# Substitutions in a nanobody against a Mycolicibacterium terminase

Target, a terminase from Mycolicibacterium: MNEVTIAKPPEPPAELRADGPGRRLWDSVVGVYRLRPDELRILEDACWTAEEIEYWRTEADECRRAGHGERIVRGSTGQRKLNPVLVRADKAAVEARQNRVALAGMLTKLGLPDIDEPAGETADSDSTQVAQSA

Starting nanobody, numbered sequentially along the chain: QVQLAESGGGLVQAGGSLRLSCAASGRTFSIIRMGWFRQAPGKERDFVAGINLRINRTYYADSVKGRFTITRDNYKNTLYLQMDSLKPEDTAVYYCKGRVTDSDGTLSDYVWGQGTLVTVSS

Predicted starting complex, target first:
């Protein structure tokens, strides 16, 4: 029996936590599409990008909350400046946005639509056009 | 091109501790993830622990959680695996694995080290 007889469904990277956005993306894609090995490499990186997006979103929210609405604080020389924790929040928001762009690019390379979009648009009555669901 | 070199393996009694090192070298641009895998004789290579270096988040297999710890030297390009409360079933060759990007963000294949043997005697 040769290696060519193995036709198992692709398993996610073992490092990818079971309850995270990366695992959800992996499962949604491999549950619908069959990918070549090079495409699976791109999918893996997309899944890690999804984890990074969640991390940066969470970091931005936590930093904003820690700022307590104090947008201006005193610096080391007594000058007024933007609260450093809010500067960190803004930087995290930028990272999240940049990672969303990168994710979209990876999905485009795979020939996949934006998989994170809610299924609501595809469930619109127009998309079924015969109202059989109603 | 990144090269990974493991060290610190050896023979240790059950209940003991050992620290593995994975040194990364080369003139590459970025290592974005690193991790430890192990392979016991006749078994498949299993995930042990890893870190996403872009966000400094660590991950552990359930079998080692609470016993093994990933740490870094902030001044060296070296990842450590501290292994405490070692058991005979931890006996394996331990491999370091890295994921690398170039300066424009293009991903390469994974880079693997040569492995370091850890033997835990009872």
């Amino acid at each position: 029996m040769n290696e060519v007889t193995i036709a198992k469904p692709p398993e996610p990277p073992a490092e990818l936590r079971a309850d995270g956005p990366g695992r959800r993306l992996w499962d949604s894609v491999v549950g619908v599409y069959r990918l070549r090995p090079d495409e699976l490499r791109i999918l893996e990186d997309a899944c890690w990008t999804a984890e990074e997006i969640e991390y940066w979103r969470t970091e931005a929210d936590e930093c904003r909350r820690a700022g307590h609405g104090e947008r201006i604080v005193r610096g080391s020389t007594g000058q007024r400046k933007l609260n450093p924790v809010l500067v960190r929040a803004d930087k995290a928001a930028v990272e999240a946005r940049q990672n969303r762009v990168a994710l979209a690019g990876m999905l485009t390379k795979l020939g996949l639509p934006d998989i994170d979009e809610p299924a609501g648009e595809t469930a619109d009555s127009d998309s079924t056009q015969v109202a059989q669901s109603a | 091109q990144v090269q990974l070199a493991e060290s610190g393996g050896g023979l240790v009694q059950a209940g003991g501790s050992l620290r593995l090192s994975c040194a990364a070298s080369g003139r590459t641009f970025s290592i974005i993830r690193m991790g430890w895998f192990r392979q016991a004789p006749g078994k498949e290579r299993d995930f042990v622990a890893g870190i996403n270096l872009r966000i400094n988040r660590t991950y552990y297999a359930d079998s080692v959680k609470g016993r093994f710890t990933i740490t870094r030297d902030n001044y060296k390009n070296t990842l450590y695996l501290q292994m405490d409360s070692l058991k005979p079933e931890d006996t394996a060759v331990y491999y370091c694995k890295g994921r690398v990007t170039d300066s424009d963000g293009t991903l390469s294949d994974y880079v693997w080290g040569q492995g370091t043997l850890v033997t835990v005697s009872s």

All structures and binding outcomes described here come from computational prediction, not from measurement.

## 1. I55L and D109Y

Problem: Binder Ile55, in CDR2, rests against target Glu52, Tyr55 and Trp56, while Asp109, in CDR3, forms a salt bridge with target Arg41. What do I55L and D109Y do together?

Solution: They are predicted to be very damaging, and no reliable binding pose emerges. Either the altered branching or the lost charge could be responsible.

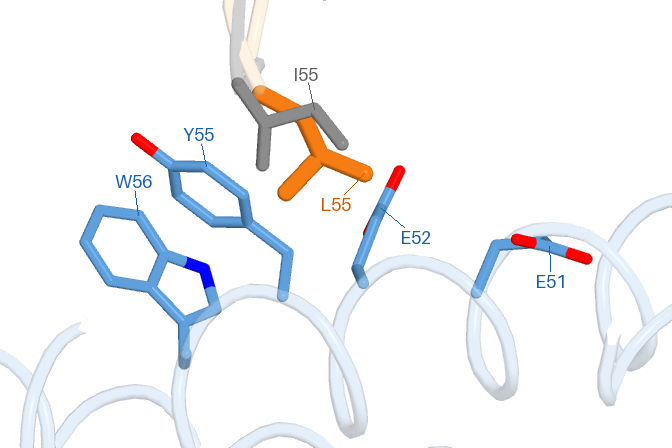
I55L overlaid on the earlier pose near target Glu51, Glu52, Tyr55 and Trp56, with the old side chain gray, the new one orange and the target blue. In every panel, a dashed line is a polar contact in that particular model; only those that persist from model to model count as bonds in the text.

## 2. I55F

Problem: Binder Ile55 touches two target aromatics, Tyr55 and Trp56. How does adding a third ring with I55F fare?

Solution: Predicted binding is far weaker, with no dependable placement of the nanobody. Phenylalanine is also hydrophobic, so its size or shape is the likely obstacle.

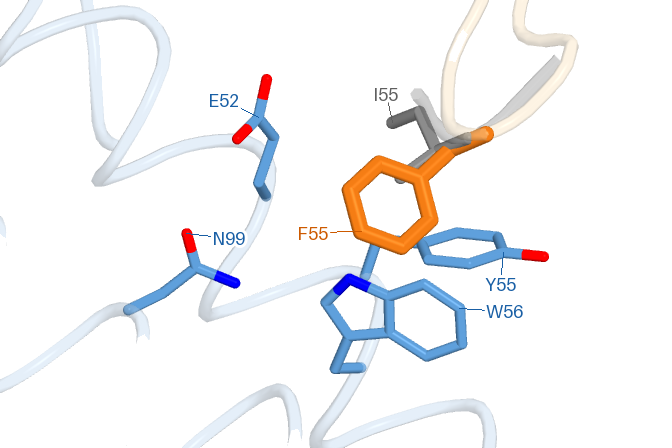
I55F overlaid on the earlier pose near target Glu52, Tyr55 and Trp56.

## 3. R54H and R99Y

Problem: Binder Arg54 (CDR2) and Arg99 (CDR3) form salt bridges with target Glu52 and Asp45, respectively. What follows from R54H with R99Y?

Solution: The mutant is predicted to bind far worse, and its contacts are uncertain. Removing two positive charges probably weakens attraction to this acidic surface, though neither substitution is isolated.

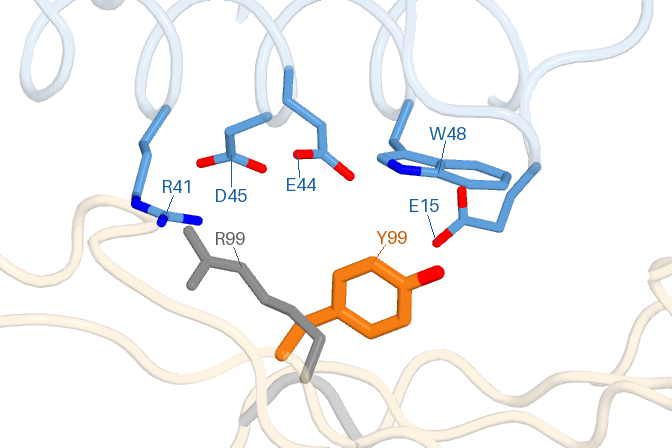
R99Y with target Glu15, Arg41, Glu44, Asp45 and Trp48.

## 4. R33F

Problem: In CDR1, binder Arg33 pairs with target Asp45 and lies against Trp48. What is the effect of R33F?

Solution: It is predicted to diminish binding sharply, leaving no credible pose. A phenyl ring could in principle meet the tryptophan, but it cannot replace a salt bridge.

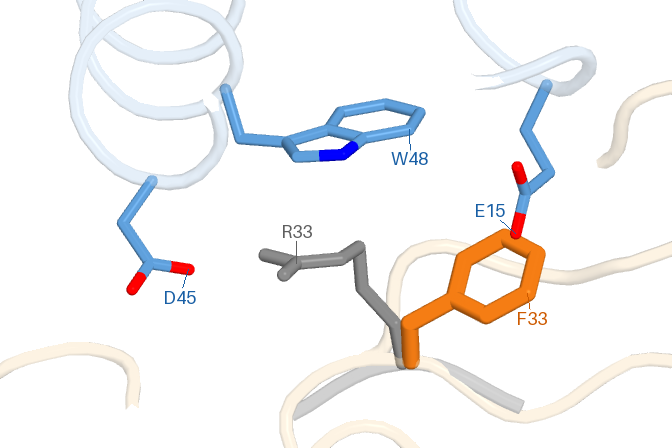
R33F overlaid on the earlier pose near target Glu15, Asp45 and Trp48.

## 5. R33Y and R54N

Problem: Binder Arg33 and Arg54 balance the charges of target Asp45 and Glu52. What happens with the neutral, polar substitutions R33Y and R54N?

Solution: Predicted binding is much weaker, and the complex is poorly defined. Hydrogen-bonding groups apparently cannot stand in for arginine at one or both sites.

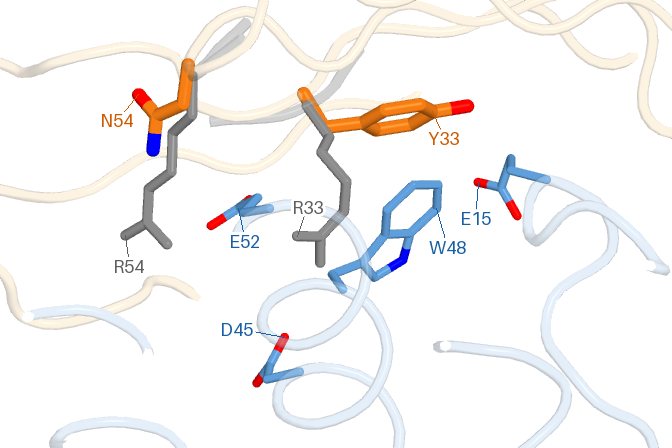
R33Y and R54N overlaid on the earlier pose near target Glu15, Asp45, Trp48 and Glu52.

## 6. N52R

Problem: Binder Asn52, in CDR2, makes a hydrogen bond to target Glu52. How does N52R affect binding?

Solution: It is predicted to be severely damaging, with no trustworthy pose. The charge suits glutamate, but the long side chain may crowd a site that binder Arg54 already serves.

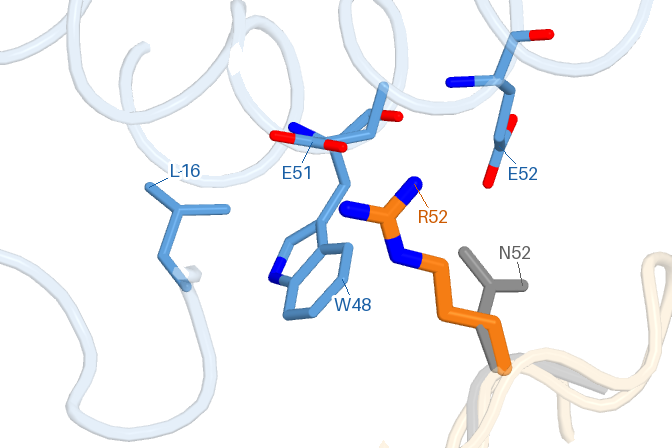
N52R overlaid on the earlier pose near target Leu16, Trp48, Glu51 and Glu52.

## 7. R33I and L107Y

Problem: Target Asp45 meets both binder Arg33, through a salt bridge, and Leu107 in CDR3, through packing. What comes of R33I with L107Y?

Solution: This mutant is predicted to bind much worse and has no settled pose. Losing Arg33 is a plausible cause, given R33F, although the bulkier Tyr107 may contribute.

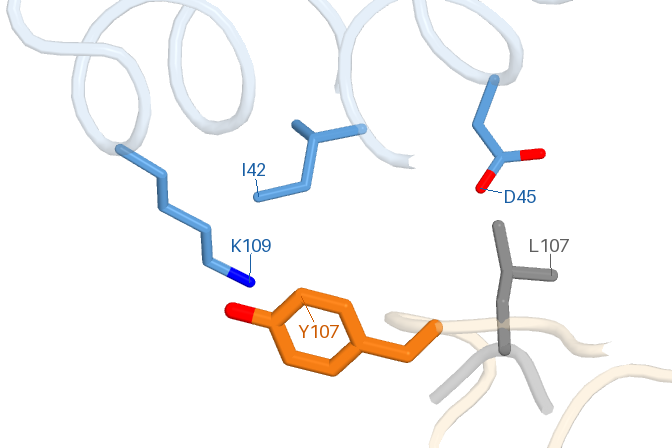
L107Y overlaid on the earlier pose near target Ile42, Asp45 and Lys109.

## 8. I55L and Y59H

Problem: In CDR2, binder Ile55 contacts target Glu52, Tyr55 and Trp56, and binder Tyr59 leans on target Trp48. How do I55L and Y59H fare?

Solution: They are predicted to diminish binding greatly, and no contacts can be assigned. Both mutants containing Leu55 fare badly, hinting that isoleucine's shape matters, but I55L is never tested alone.

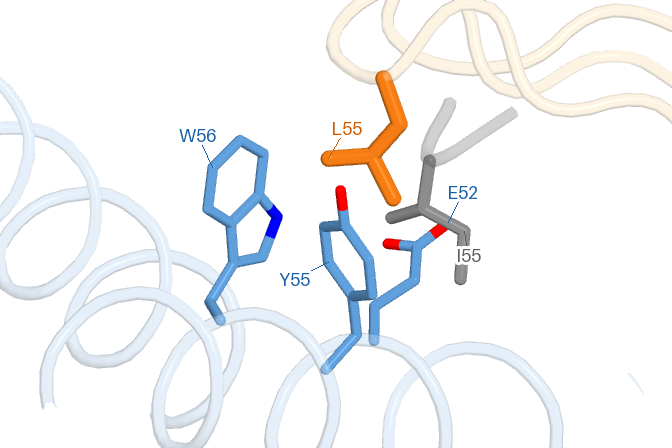
I55L with target Glu52, Tyr55 and Trp56.

## 9. L107P and S108T

Problem: The working design is still the starting sequence, whose Leu107 touches target Asp45 while its Ser108 has no steady partner. What do L107P and S108T do?

Solution: The pair is predicted to be advantageous and enters the working design. Pro107 still touches Asp45, Thr108 has no steady partner, and binder Tyr110 stops packing against target Glu44. These contacts do not explain the gain, though both new residues may stiffen CDR3.

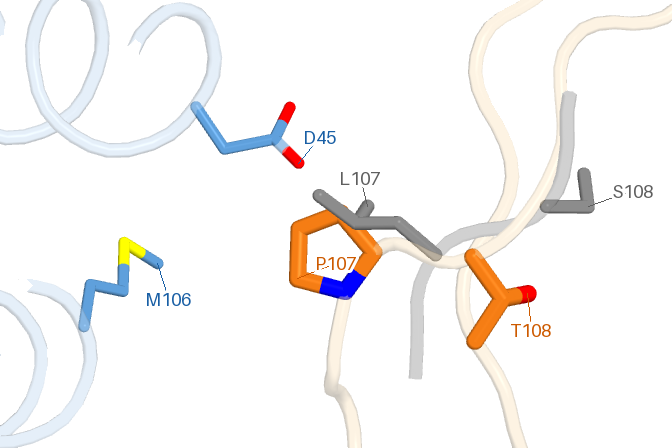
L107P and S108T with target Asp45 and Met106.

## 10. R99P

Problem: Binder Arg99 forms a salt bridge with target Asp45. What results from placing another proline in CDR3 with R99P?

Solution: Predicted binding is far weaker, without a reliable pose. Proline removes both the charge and a backbone hydrogen-bond donor, and it may distort the loop.

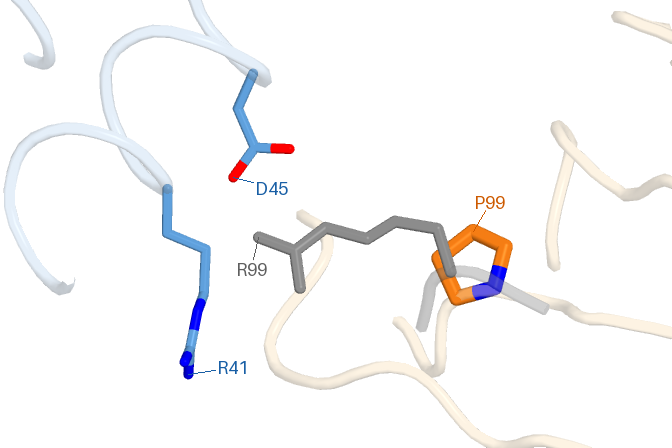
R99P overlaid on the earlier pose near target Arg41 and Asp45.

## 11. Y59M

Problem: Binder Tyr59 sits against target Trp48. What happens when Y59M replaces its ring with a flexible chain?

Solution: The substitution is predicted to boost binding and is carried forward. Met59 keeps the same partner, perhaps fitting the tryptophan more closely than a rigid ring can.

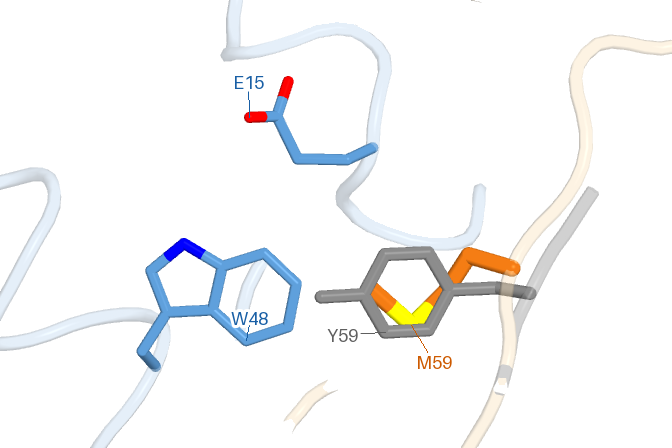
Y59M with target Glu15 and Trp48.

## 12. R99H and Y110F

Problem: Binder Arg99 pairs with target Asp45, while Tyr110, also in CDR3, touches target Arg41 and hydrogen-bonds to Glu44. How do R99H and Y110F fare?

Solution: They are predicted to be very damaging, leaving the pose uncertain. Phenylalanine lacks tyrosine's hydroxyl and histidine is mostly neutral, so two polar links are probably lost at once.

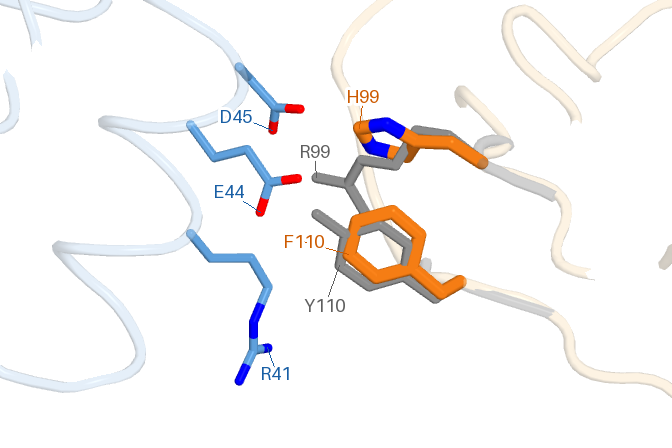
Y110F and R99H overlaid on the earlier pose near target Arg41, Glu44 and Asp45.

## 13. M59Y and P107L

Problem: Binder Met59 contacts target Trp48, and binder Pro107 contacts target Asp45. What if M59Y and P107L restore the starting residues?

Solution: The mutant is predicted to bind worse, so the working design stands. Both contacts persist, and Tyr59 also reaches target Arg17. The contacts do not explain the decline, but it agrees with the earlier preference for Met59.

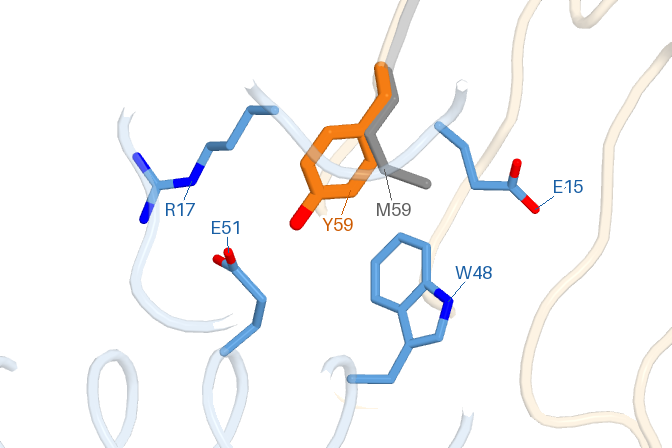
M59Y with target Glu15, Arg17, Trp48 and Glu51.

## 14. R99H and D109N

Problem: Binder Arg99 still pairs with target Asp45, but binder Asp109 now has no steady target contact. What do R99H and D109N do together?

Solution: Predicted binding is stronger, and both join the working design. His99 hydrogen-bonds to target Glu15 and rests on Trp48, while Asn109 only grazes target Arg41. Binder Arg33 moves its salt bridge from target Asp45 to Glu52, and binder Pro107 leaves Asp45. The binder's framework Phe37 now meets target Glu15, and its Thr108 gains a backbone hydrogen bond to target Arg41.

The smaller histidine may let the interface resettle. Since R99H also appears in mutant 12, the contrast suggests that His99 needs the Tyr110 hydroxyl, a neutral residue 109, or both.

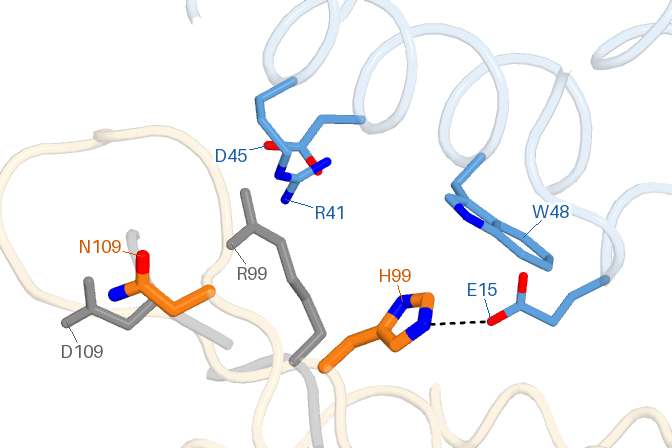
R99H and D109N with target Glu15, Arg41, Asp45 and Trp48.

## 15. T108Y

Problem: Binder Thr108 now makes backbone and side-chain hydrogen bonds with target Arg41 and Asp45, and lies against the latter. What is the effect of T108Y?

Solution: It is predicted to diminish binding greatly and is not kept. Tyr108 retains only the backbone bond to Arg41 and the packing against Asp45. Binder His99 also leaves target Trp48, and binder Tyr110 loses its hydrogen bond to Arg41. The large ring probably disrupts a network that compact threonine fits.

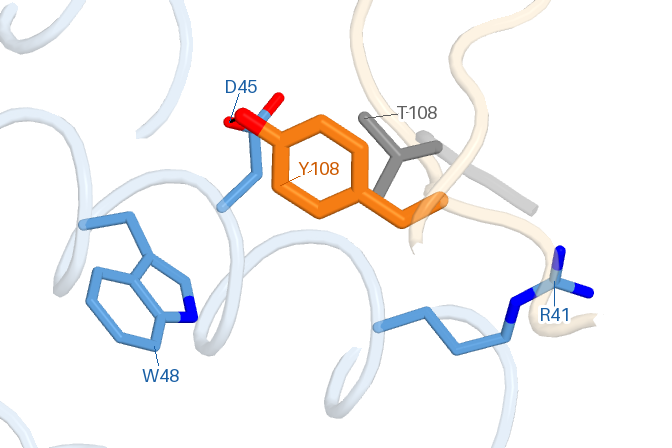
T108Y with target Arg41, Asp45 and Trp48.

## What this target wants from a binder

The best design is mutant 14, which carries Y59M, R99H, L107P, S108T and D109N. It is predicted to bind far better than the start, with a confidently modelled interface.

Final nanobody: QVQLAESGGGLVQAGGSLRLSCAASGRTFSIIRMGWFRQAPGKERDFVAGINLRINRTMYADSVKGRFTITRDNYKNTLYLQMDSLKPEDTAVYYCKGHVTDSDGTPTNYVWGQGTLVTVSS

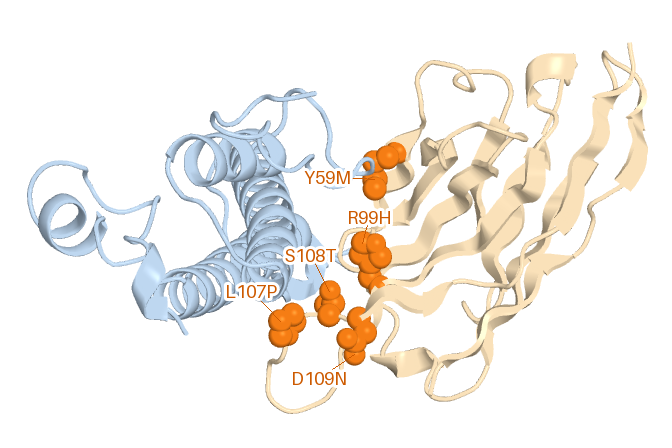
The final complex, with the target pale blue, the binder pale orange and side chains that differ from the start as orange spheres.

The predictions favor well-placed positive and polar groups facing the target's acidic residues. Binder Arg33, Asn52 and Arg54 converge on target Glu52, while binder Lys97 and His99 engage target Glu15. In CDR3, compact Thr108 and hydroxyl-bearing Tyr110 share hydrogen bonds with target Arg41, Glu44 and Asp45. Binder His99 with Asn109, and Pro107 with Thr108, are favored as pairs, with no individual gain established.

For packing, the predictions favor isoleucine at binder position 55 against target Tyr55 and Trp56, and methionine at binder position 59 against target Trp48. Framework Phe37 and Phe47 cover the target loop at Glu15.

The binder changes they argue against are uncharged replacements for Arg33, proline at 99, and the larger side chains tried at 52, 55 and 108. Replacing Arg54 or removing the Tyr110 hydroxyl also looks risky, although that evidence comes only from double mutants.